# A minibinder against a VapC ribonuclease

The binder covers a largely helical surface on a VapC toxin family PIN domain ribonuclease from the Telluria group, where exposed leucines lie among polar and charged side chains.

Target: MSAKCFLDTNTLVYILQGKEPLPGAKLSQAEAEANRKGEITLRLLQSSDIAIGVQVCNELCNIALRKGFNWLKTKEMLSALQLLSADILPLTLAVHKRGIFLHDKYRFHFYDALLLAAAIESGCAVFYSEDMQHGQIIENRLTIQNPFKV

Starting binder, 67 residues: MKLEFTDKDVDELLEIDENEGLSYEEKLDKGLEYMKENVGVSEELKKKIKESQAYDFIIFQLVRSQR

Structure prediction before any mutation:
């Protein structure tokens, strides 16, 4: 059984950014990189016991609407994540209080601290994020990893 | 809960999805019935997938990613 893993919102955004070219068409370098990262994230969903928070779901909605991603595809992904995830952690007072503690101790931006708090409260061992320090250990129980690092 | 697809499951689900003789509704129903019979999807989960519009993500993103 694999360790329970929490996915940062931005790792899931790469799935929404993904493009499948028409036969004979070429993707830009940026599009190809987003596709590569989206594929890695899809493999994590298949190979890992995944937790997310309601905050992640809400952030995905906001990003998709702001950036003009296909709204039907966004809803389909959210529905699948909700049916298939091991945990969808609500934003509780306990998560809020831990978020304040992690912000004060580690100086994360507050909404990042809330995601880390949710990961700890759901019993995750790994937090997947591109934007945080790869290898950092939080409270001797949660390891931050960049899943896209070669 | 994880959905784990064997290579045979991937082949069968994609064959259903690629069958131009089937309507979308027929593909959806056949794919979900395959998952119930072969992948461990309960009847309750099958109904939730159908009602929630999650099927296309499962087929196009999760099943294909195993290739």
């Amino acid at each position: 059984m694999s360790a329970k893993c929490f996915l940062d919102t931005n790792t899931l955004v790469y799935i929404l950014q993904g493009k499948e070219p028409l036969p004979g068409a070429k993707l830009s370098q940026a599009e190809a990189e987003a596709n590569r990262k989206g594929e890695i994230t899809l493999r994590l969903l298949q190979s890992s016991d995944i937790a997310i928070g309601v905050q992640v779901c809400n952030e995905l909605c906001n990003i998709a609407l702001r950036k003009g991603f296909n709204w039907l595809k966004t809803k389909e992904m959210l529905s699948a994540l909700q049916l298939l995830s091991a945990d969808i952690l609500p934003l509780t007072l306990a998560v809020h209080k831990r978020g304040i503690f992690l912000h004060d101790k580690y100086r994360f931006h507050f909404y990042d601290a809330l995601l880390l708090a949710a990961a700890i409260e759901s019993g995750c061992a790994v937090f997947y994020s591109e934007d945080m320090q790869h290898g950092q250990i939080i409270e001797n129980r949660l390891t931050i990893q960049n899943p896209f690092k070669v | 809960m994880k959905l784990e697809f064997t290579d045979k499951d991937v082949d069968e689900l994609l064959e259903i999805d690629e069958n131009e003789g089937l309507s979308y509704e027929e593909k959806l129903d056949k794919g979900l019935e395959y998952m119930k019979e072969n992948v461990g999807v309960s009847e309750e989960l099958k109904k939730k997938i159908k009602e929630s519009q999650a099927y296309d993500f499962i087929i196009f993103q999760l099943v294909r990613s195993q290739r």

Every structure and change in binding here is computed, not measured. Each mutant is made from the best binder so far, the incumbent, and compared with it.

## Helices 3 and 4

Binder Ile49, in helix 3, grazes target Leu83, while Ser65, in helix 4, rests on target Leu42. How would Ile49Leu with Ser65Pro change the interaction?

Result: Predicted binding hardly changes, and the starting design stays. Leu49 settles against target Leu83, but binder Leu45 loses that contact and Pro65 has no steady partner. Gains and losses may cancel.

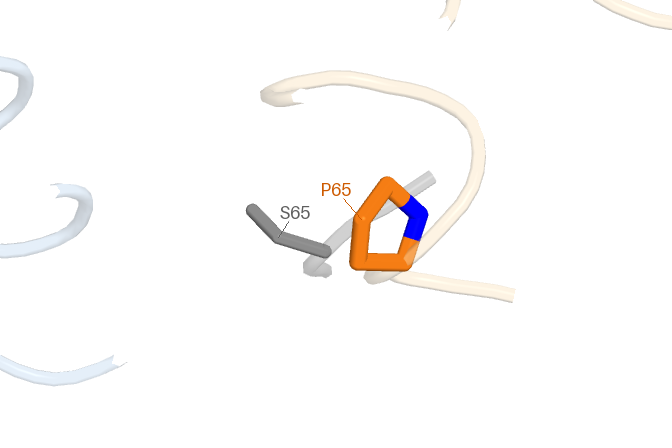
Ser65Pro, with the old binder overlaid on the new pose, the old side chain gray and the new orange; target residues, blue elsewhere, are too distant to appear. The close-ups each come from a single predicted structure, whose polar contacts are dashed; a bond that most other predictions lack is treated as absent in the text.

Binder Ser52, in helix 3, hydrogen-bonds through its backbone to target Ser79, and loop residue Gln53 brushes target Leu72 and Glu76. Would Ser52Met with Gln53Gly make a weaker binder?

Result: A stronger one, by prediction, and this mutant becomes the incumbent. Met52 keeps the bond and lies against target Ser79, Gln82 and Leu83, while Gly53 skims target Glu76. Either added packing or an easier turn at glycine could be responsible.

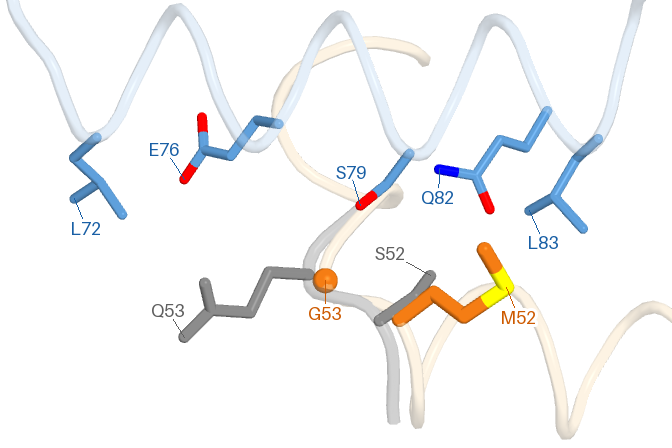
Ser52Met and Gln53Gly with target Leu72, Glu76, Ser79, Gln82 and Leu83.

Beyond that methionine, binder Asp56 in helix 4 sits near the like-charged target Glu76, and Ser65 now only grazes target Glu39, Leu42 and Arg43. Do Met52Ser, Asp56Asn and Ser65Leu together help or harm binding?

Result: They help in the model, and all are carried forward. Ser52 gives up methionine's packing, but Asn56 hydrogen-bonds to target Glu76 and Leu65 presses against target Glu39, Leu42 and Arg43. Binder Lys2 also gains bonds to the target backbone. Relieved repulsion and better burial plausibly contribute.

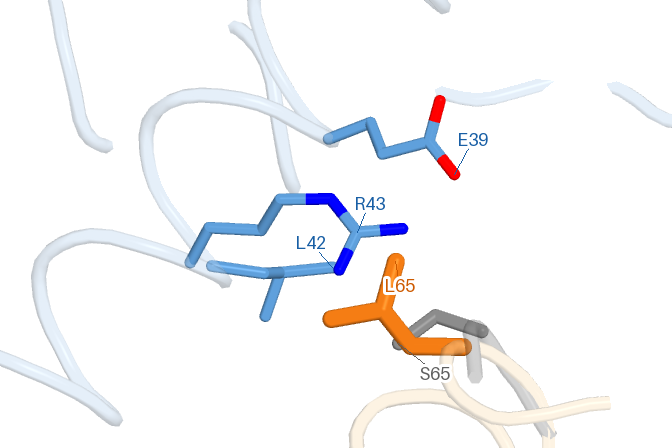
Ser65Leu with target Glu39, Leu42 and Arg43.

## The contact face of helix 4

Binder Ala54 nestles against target Ser79 and Ala80. Does Ala54Trp leave binding better or worse than the incumbent's?

Result: Far worse, as computed, and the edit is dropped. The mutant cannot be placed reliably on the target, perhaps because an indole ring overfills a space suited to a methyl group.

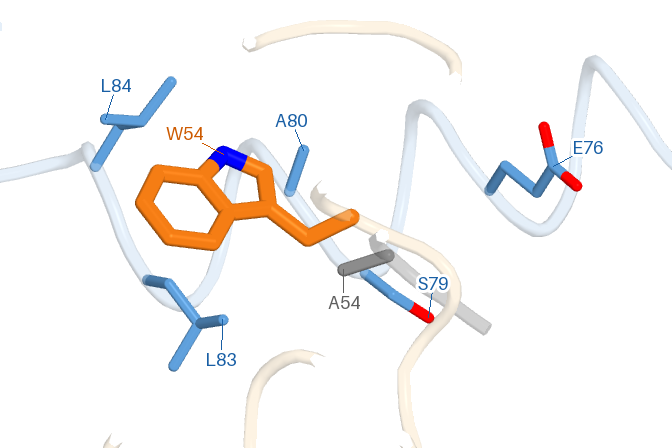
Ala54Trp with target Glu76, Ser79, Ala80, Leu83 and Leu84.

Is the binder improved by Ala54Tyr, at the same spot facing target Ser79 and Ala80?

Result: It appears not; predicted binding worsens greatly, and alanine stays. Again no dependable pose emerges, which suggests that the helices approach too closely here for an aromatic ring.

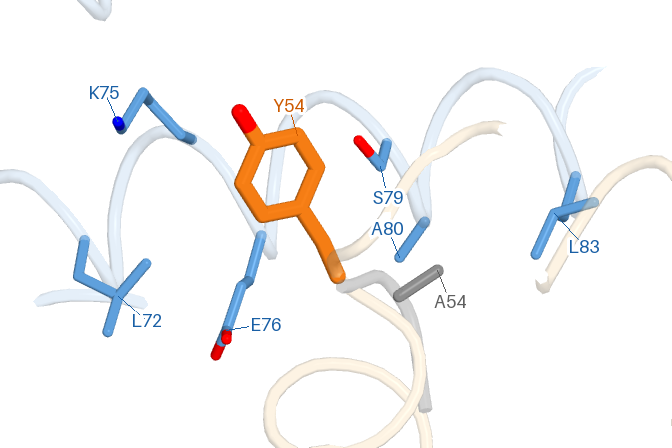
Ala54Tyr with target residues including Glu76, Ser79 and Ala80.

Binder Leu65 lies across target Glu39, Leu42 and Arg43. How would Leu65Ala change the interaction?

Result: It is expected to weaken it, so leucine stays. Ala65 reaches only target Leu42. Leucine probably does better by also covering the hydrocarbon portions of the neighboring charged side chains.

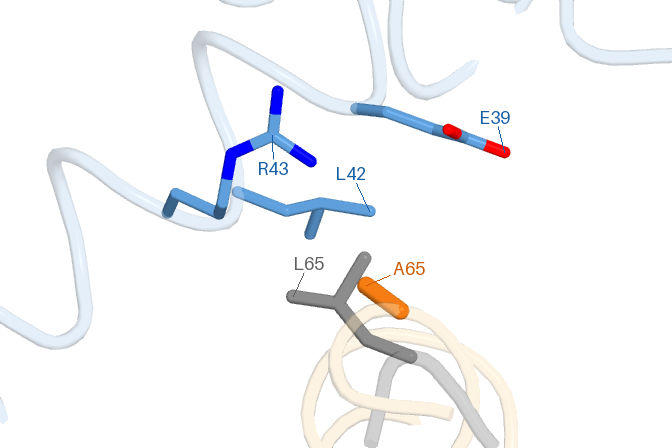
Leu65Ala with target Glu39, Leu42 and Arg43.

## The N-terminal loop

Binder Met1 shares a backbone hydrogen bond with target Leu84, and Lys2 bonds to the backbone of target Leu45, Ser48 and Ser85. Might Met1Gly with Lys2Asn make a weaker binder?

Result: Yes, the prediction is weaker, and neither edit is kept. Both new residues only brush the target. Asparagine may be too short to replace lysine, though this mutant cannot separate the edits.

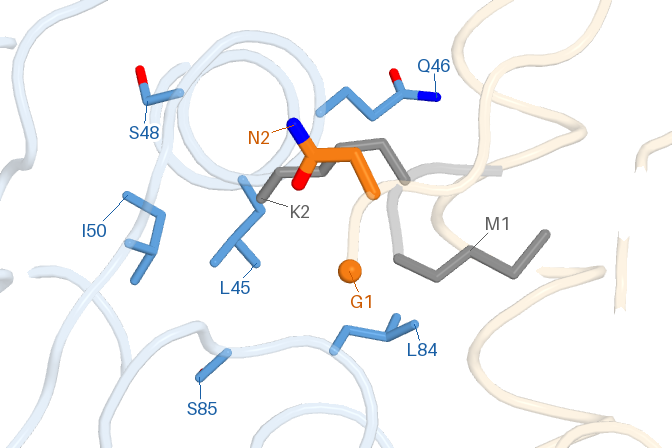
Met1Gly and Lys2Asn with target residues including Leu45, Ser48, Leu84 and Ser85.

Binder Met1 thus retains its bond to target Leu84. Does Met1Thr alone help or harm binding?

Result: It helps predicted binding greatly, giving a new incumbent. Thr1 merely grazes target Leu83 and Leu84, so its own contacts do not explain the gain. Farther off, binder Phe60 now meets target Ile15 and Leu42, and binder Gln61 bonds to that leucine's backbone, while binder Ser52 and Leu62 lose contacts. Helix 4 may be seated better.

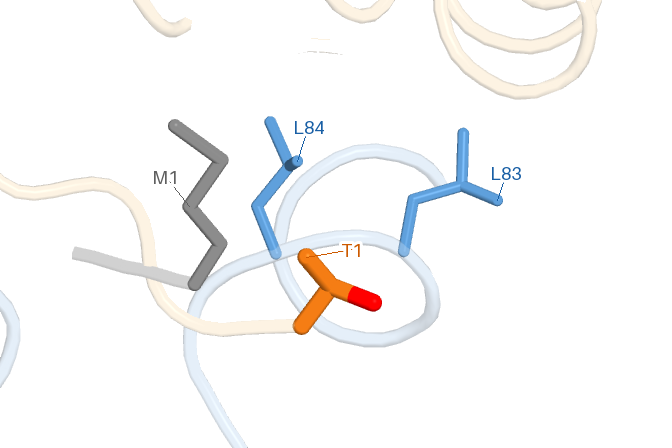
Met1Thr with target Leu83 and Leu84.

## The helices, behind and at the interface

Binder Leu28, in helix 2, has no lasting contact with the target. Is binding better or worse with Leu28Met?

Result: Neither; modelled binding looks about equal, and the incumbent stands. Met28 also stays clear of the target, consistent with a conservative swap outside the interface.

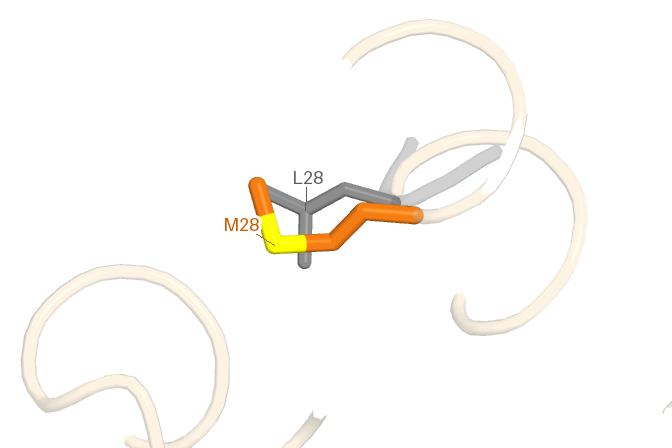
Leu28Met, with no target residue near enough to draw.

Binder Ile49 in helix 3 and Ile58 in helix 4 both lean on target Leu84. Is the binder improved by Ile49Leu with Ile58Thr?

Result: It appears not; computed binding is far worse, with no trustworthy pose, and both edits are dropped. Ile49Leu was tolerated in an earlier mutant, so suspicion falls on placing polar threonine against a leucine.

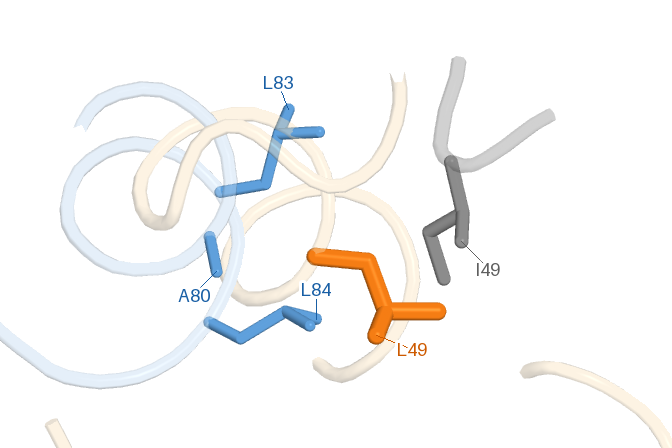
Ile49Leu, overlaid on the incumbent's pose, with target Ala80, Leu83 and Leu84.

Along helix 4, Ala54 touches target Ser79 and Ala80, Asn56 bonds to target Glu76, and Arg64 forms a salt bridge with target Glu39 while touching Leu42. How would Ala54Lys, Asn56Met and Arg64Lys change the interaction?

Result: They are predicted to weaken it greatly and are discarded. The binder shifts: Lys54 lies against target Glu76, Met56 loses the hydrogen bond, and Lys64 pairs with target Glu20 instead. Crowding at position 54 would fit the earlier mutants, but no edit is isolated.

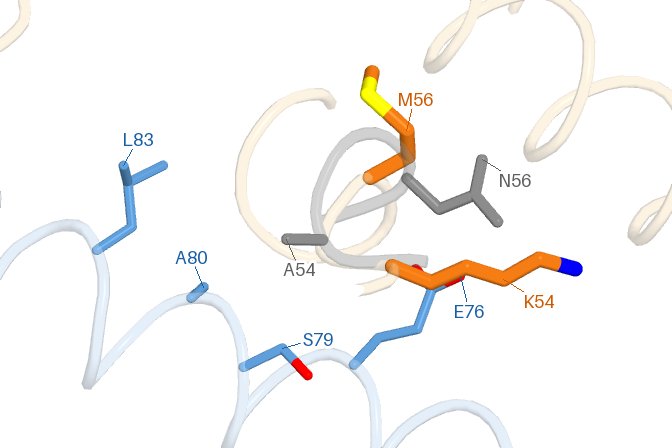
Ala54Lys and Asn56Met with target Glu76, Ser79, Ala80 and Leu83.

## The N-terminal loop and the helices together

Binder Lys2 hydrogen-bonds to the backbone of target Leu45 and Ser48. Would Lys2Leu make a weaker binder?

Result: Yes, much weaker in the model, so lysine stays. Leu2 turns to target Leu84, the binder moves, and its Phe60 leaves target Ile15 and Leu42. Leucine's side chain cannot donate hydrogen bonds, so an anchor is probably lost.

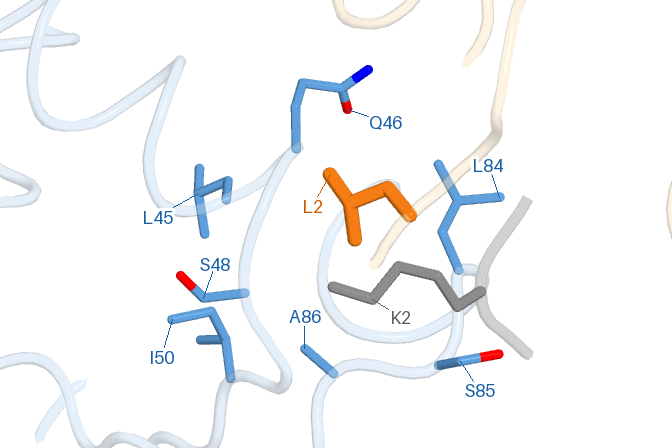
Lys2Leu with target residues including Leu45, Ser48 and Leu84.

Alongside those Lys2 bonds, the binder's own Leu45, in helix 3, covers target Leu83 and Leu84, and Ala54 meets target Ser79 and Ala80. Do Lys2Gln, Leu45Phe and Ala54Gly help or harm?

Result: They harm predicted binding severely, and none is retained. Without a credible pose the cause is uncertain: lost charge, added bulk and a helix loosened by glycine are all candidates.

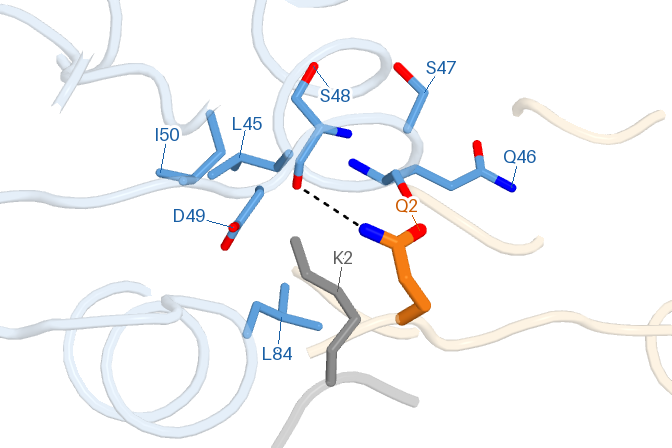
Lys2Gln with target residues including Leu45, Gln46 and Ser48.

Binder Lys47, in helix 3, has no steady partner on the target. Does Lys47Glu leave binding better or worse?

Result: Neither; computed binding is about level, and the incumbent remains. Glu47 likewise makes no lasting contact, which may explain why charge reversal is tolerated. Binder Lys2 and Leu65 pick up contacts with target Gln46, to no evident benefit.

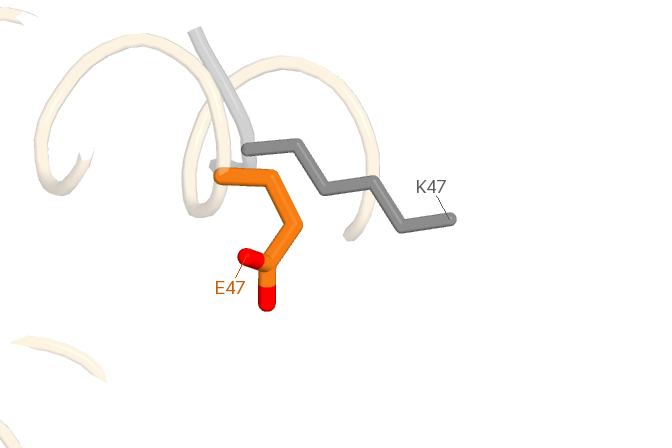
Lys47Glu, with no target residue close enough to show.

Binder Lys2 holds the target backbone, Phe57 sits against target Leu42, Met77 and Ala80, and Arg64 pairs with target Glu39. Is the binder improved by Lys2His, Phe57Ile and Arg64Leu?

Result: It appears not; predicted binding falls steeply, and the mutant is set aside. His2 bonds to the backbone of target Ser85 instead, Ile57 no longer reaches target Leu42, and Leu64 keeps packing but cannot form the salt bridge. Any of these could contribute.

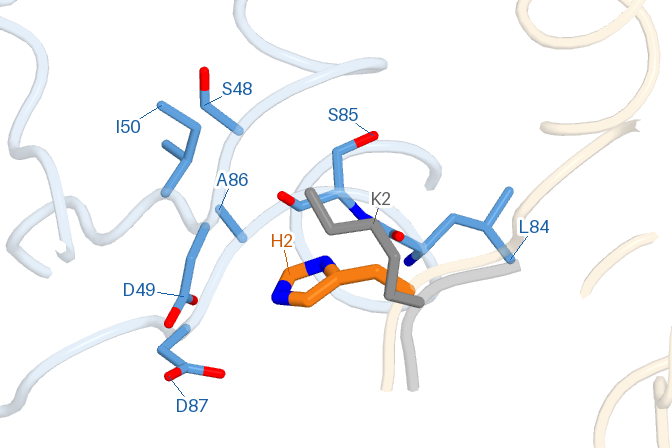
Lys2His with target residues including Ser48, Ser85 and Ala86.

Binder Leu3, in the loop, and Ile58, in helix 4, both rest on target Leu84. How would Leu3Val with Ile58Thr change the interaction?

Result: They are expected to weaken it greatly, leaving no reliable pose, and neither is kept. Both mutants containing Ile58Thr fare badly, which implicates threonine without isolating it.

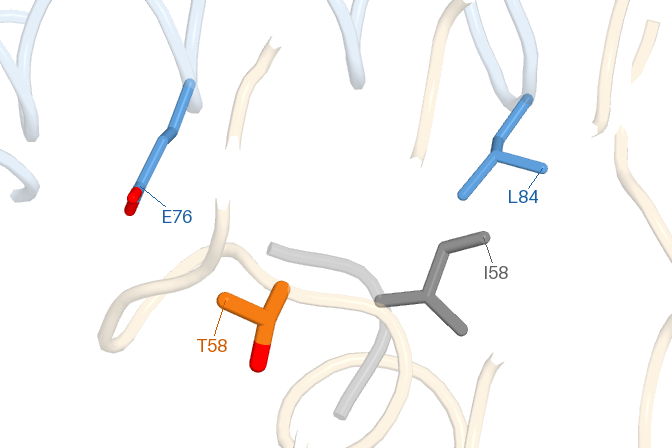
Ile58Thr with target Glu76 and Leu84.

## The whole interface

The best design carries Met1Thr, Gln53Gly, Asp56Asn and Ser65Leu. It is predicted to bind far better than the start, with a confidently modelled interface.

Final binder: TKLEFTDKDVDELLEIDENEGLSYEEKLDKGLEYMKENVGVSEELKKKIKESGAYNFIIFQLVRLQR

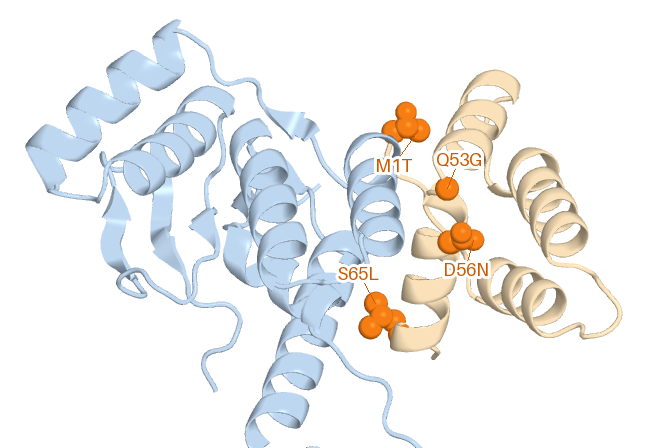
The final complex, with the target pale blue, the binder pale orange and side chains that differ from the start as orange spheres.

The predictions favor hydrophobic cover on two target patches. Binder Leu3, Leu45, Ile49 and Ile58 gather around target Leu84, while binder Phe57, Phe60 and Leu65 surround target Leu42. Leucine outperforms alanine at position 65, whereas position 54 seems to need alanine's small size.

Around these patches, the favored binder offers Lys2 to the target backbone, neutral Asn56 to target Glu76 and positive Arg64 to target Glu39, though the last two are never tested alone. Threonine is preferred to methionine at position 1, apparently indirectly.

The predictions argue against aromatic bulk at binder position 54 and leucine in place of Lys2 and, less certainly, against a polar side chain at 58 or a negative charge facing target Glu76.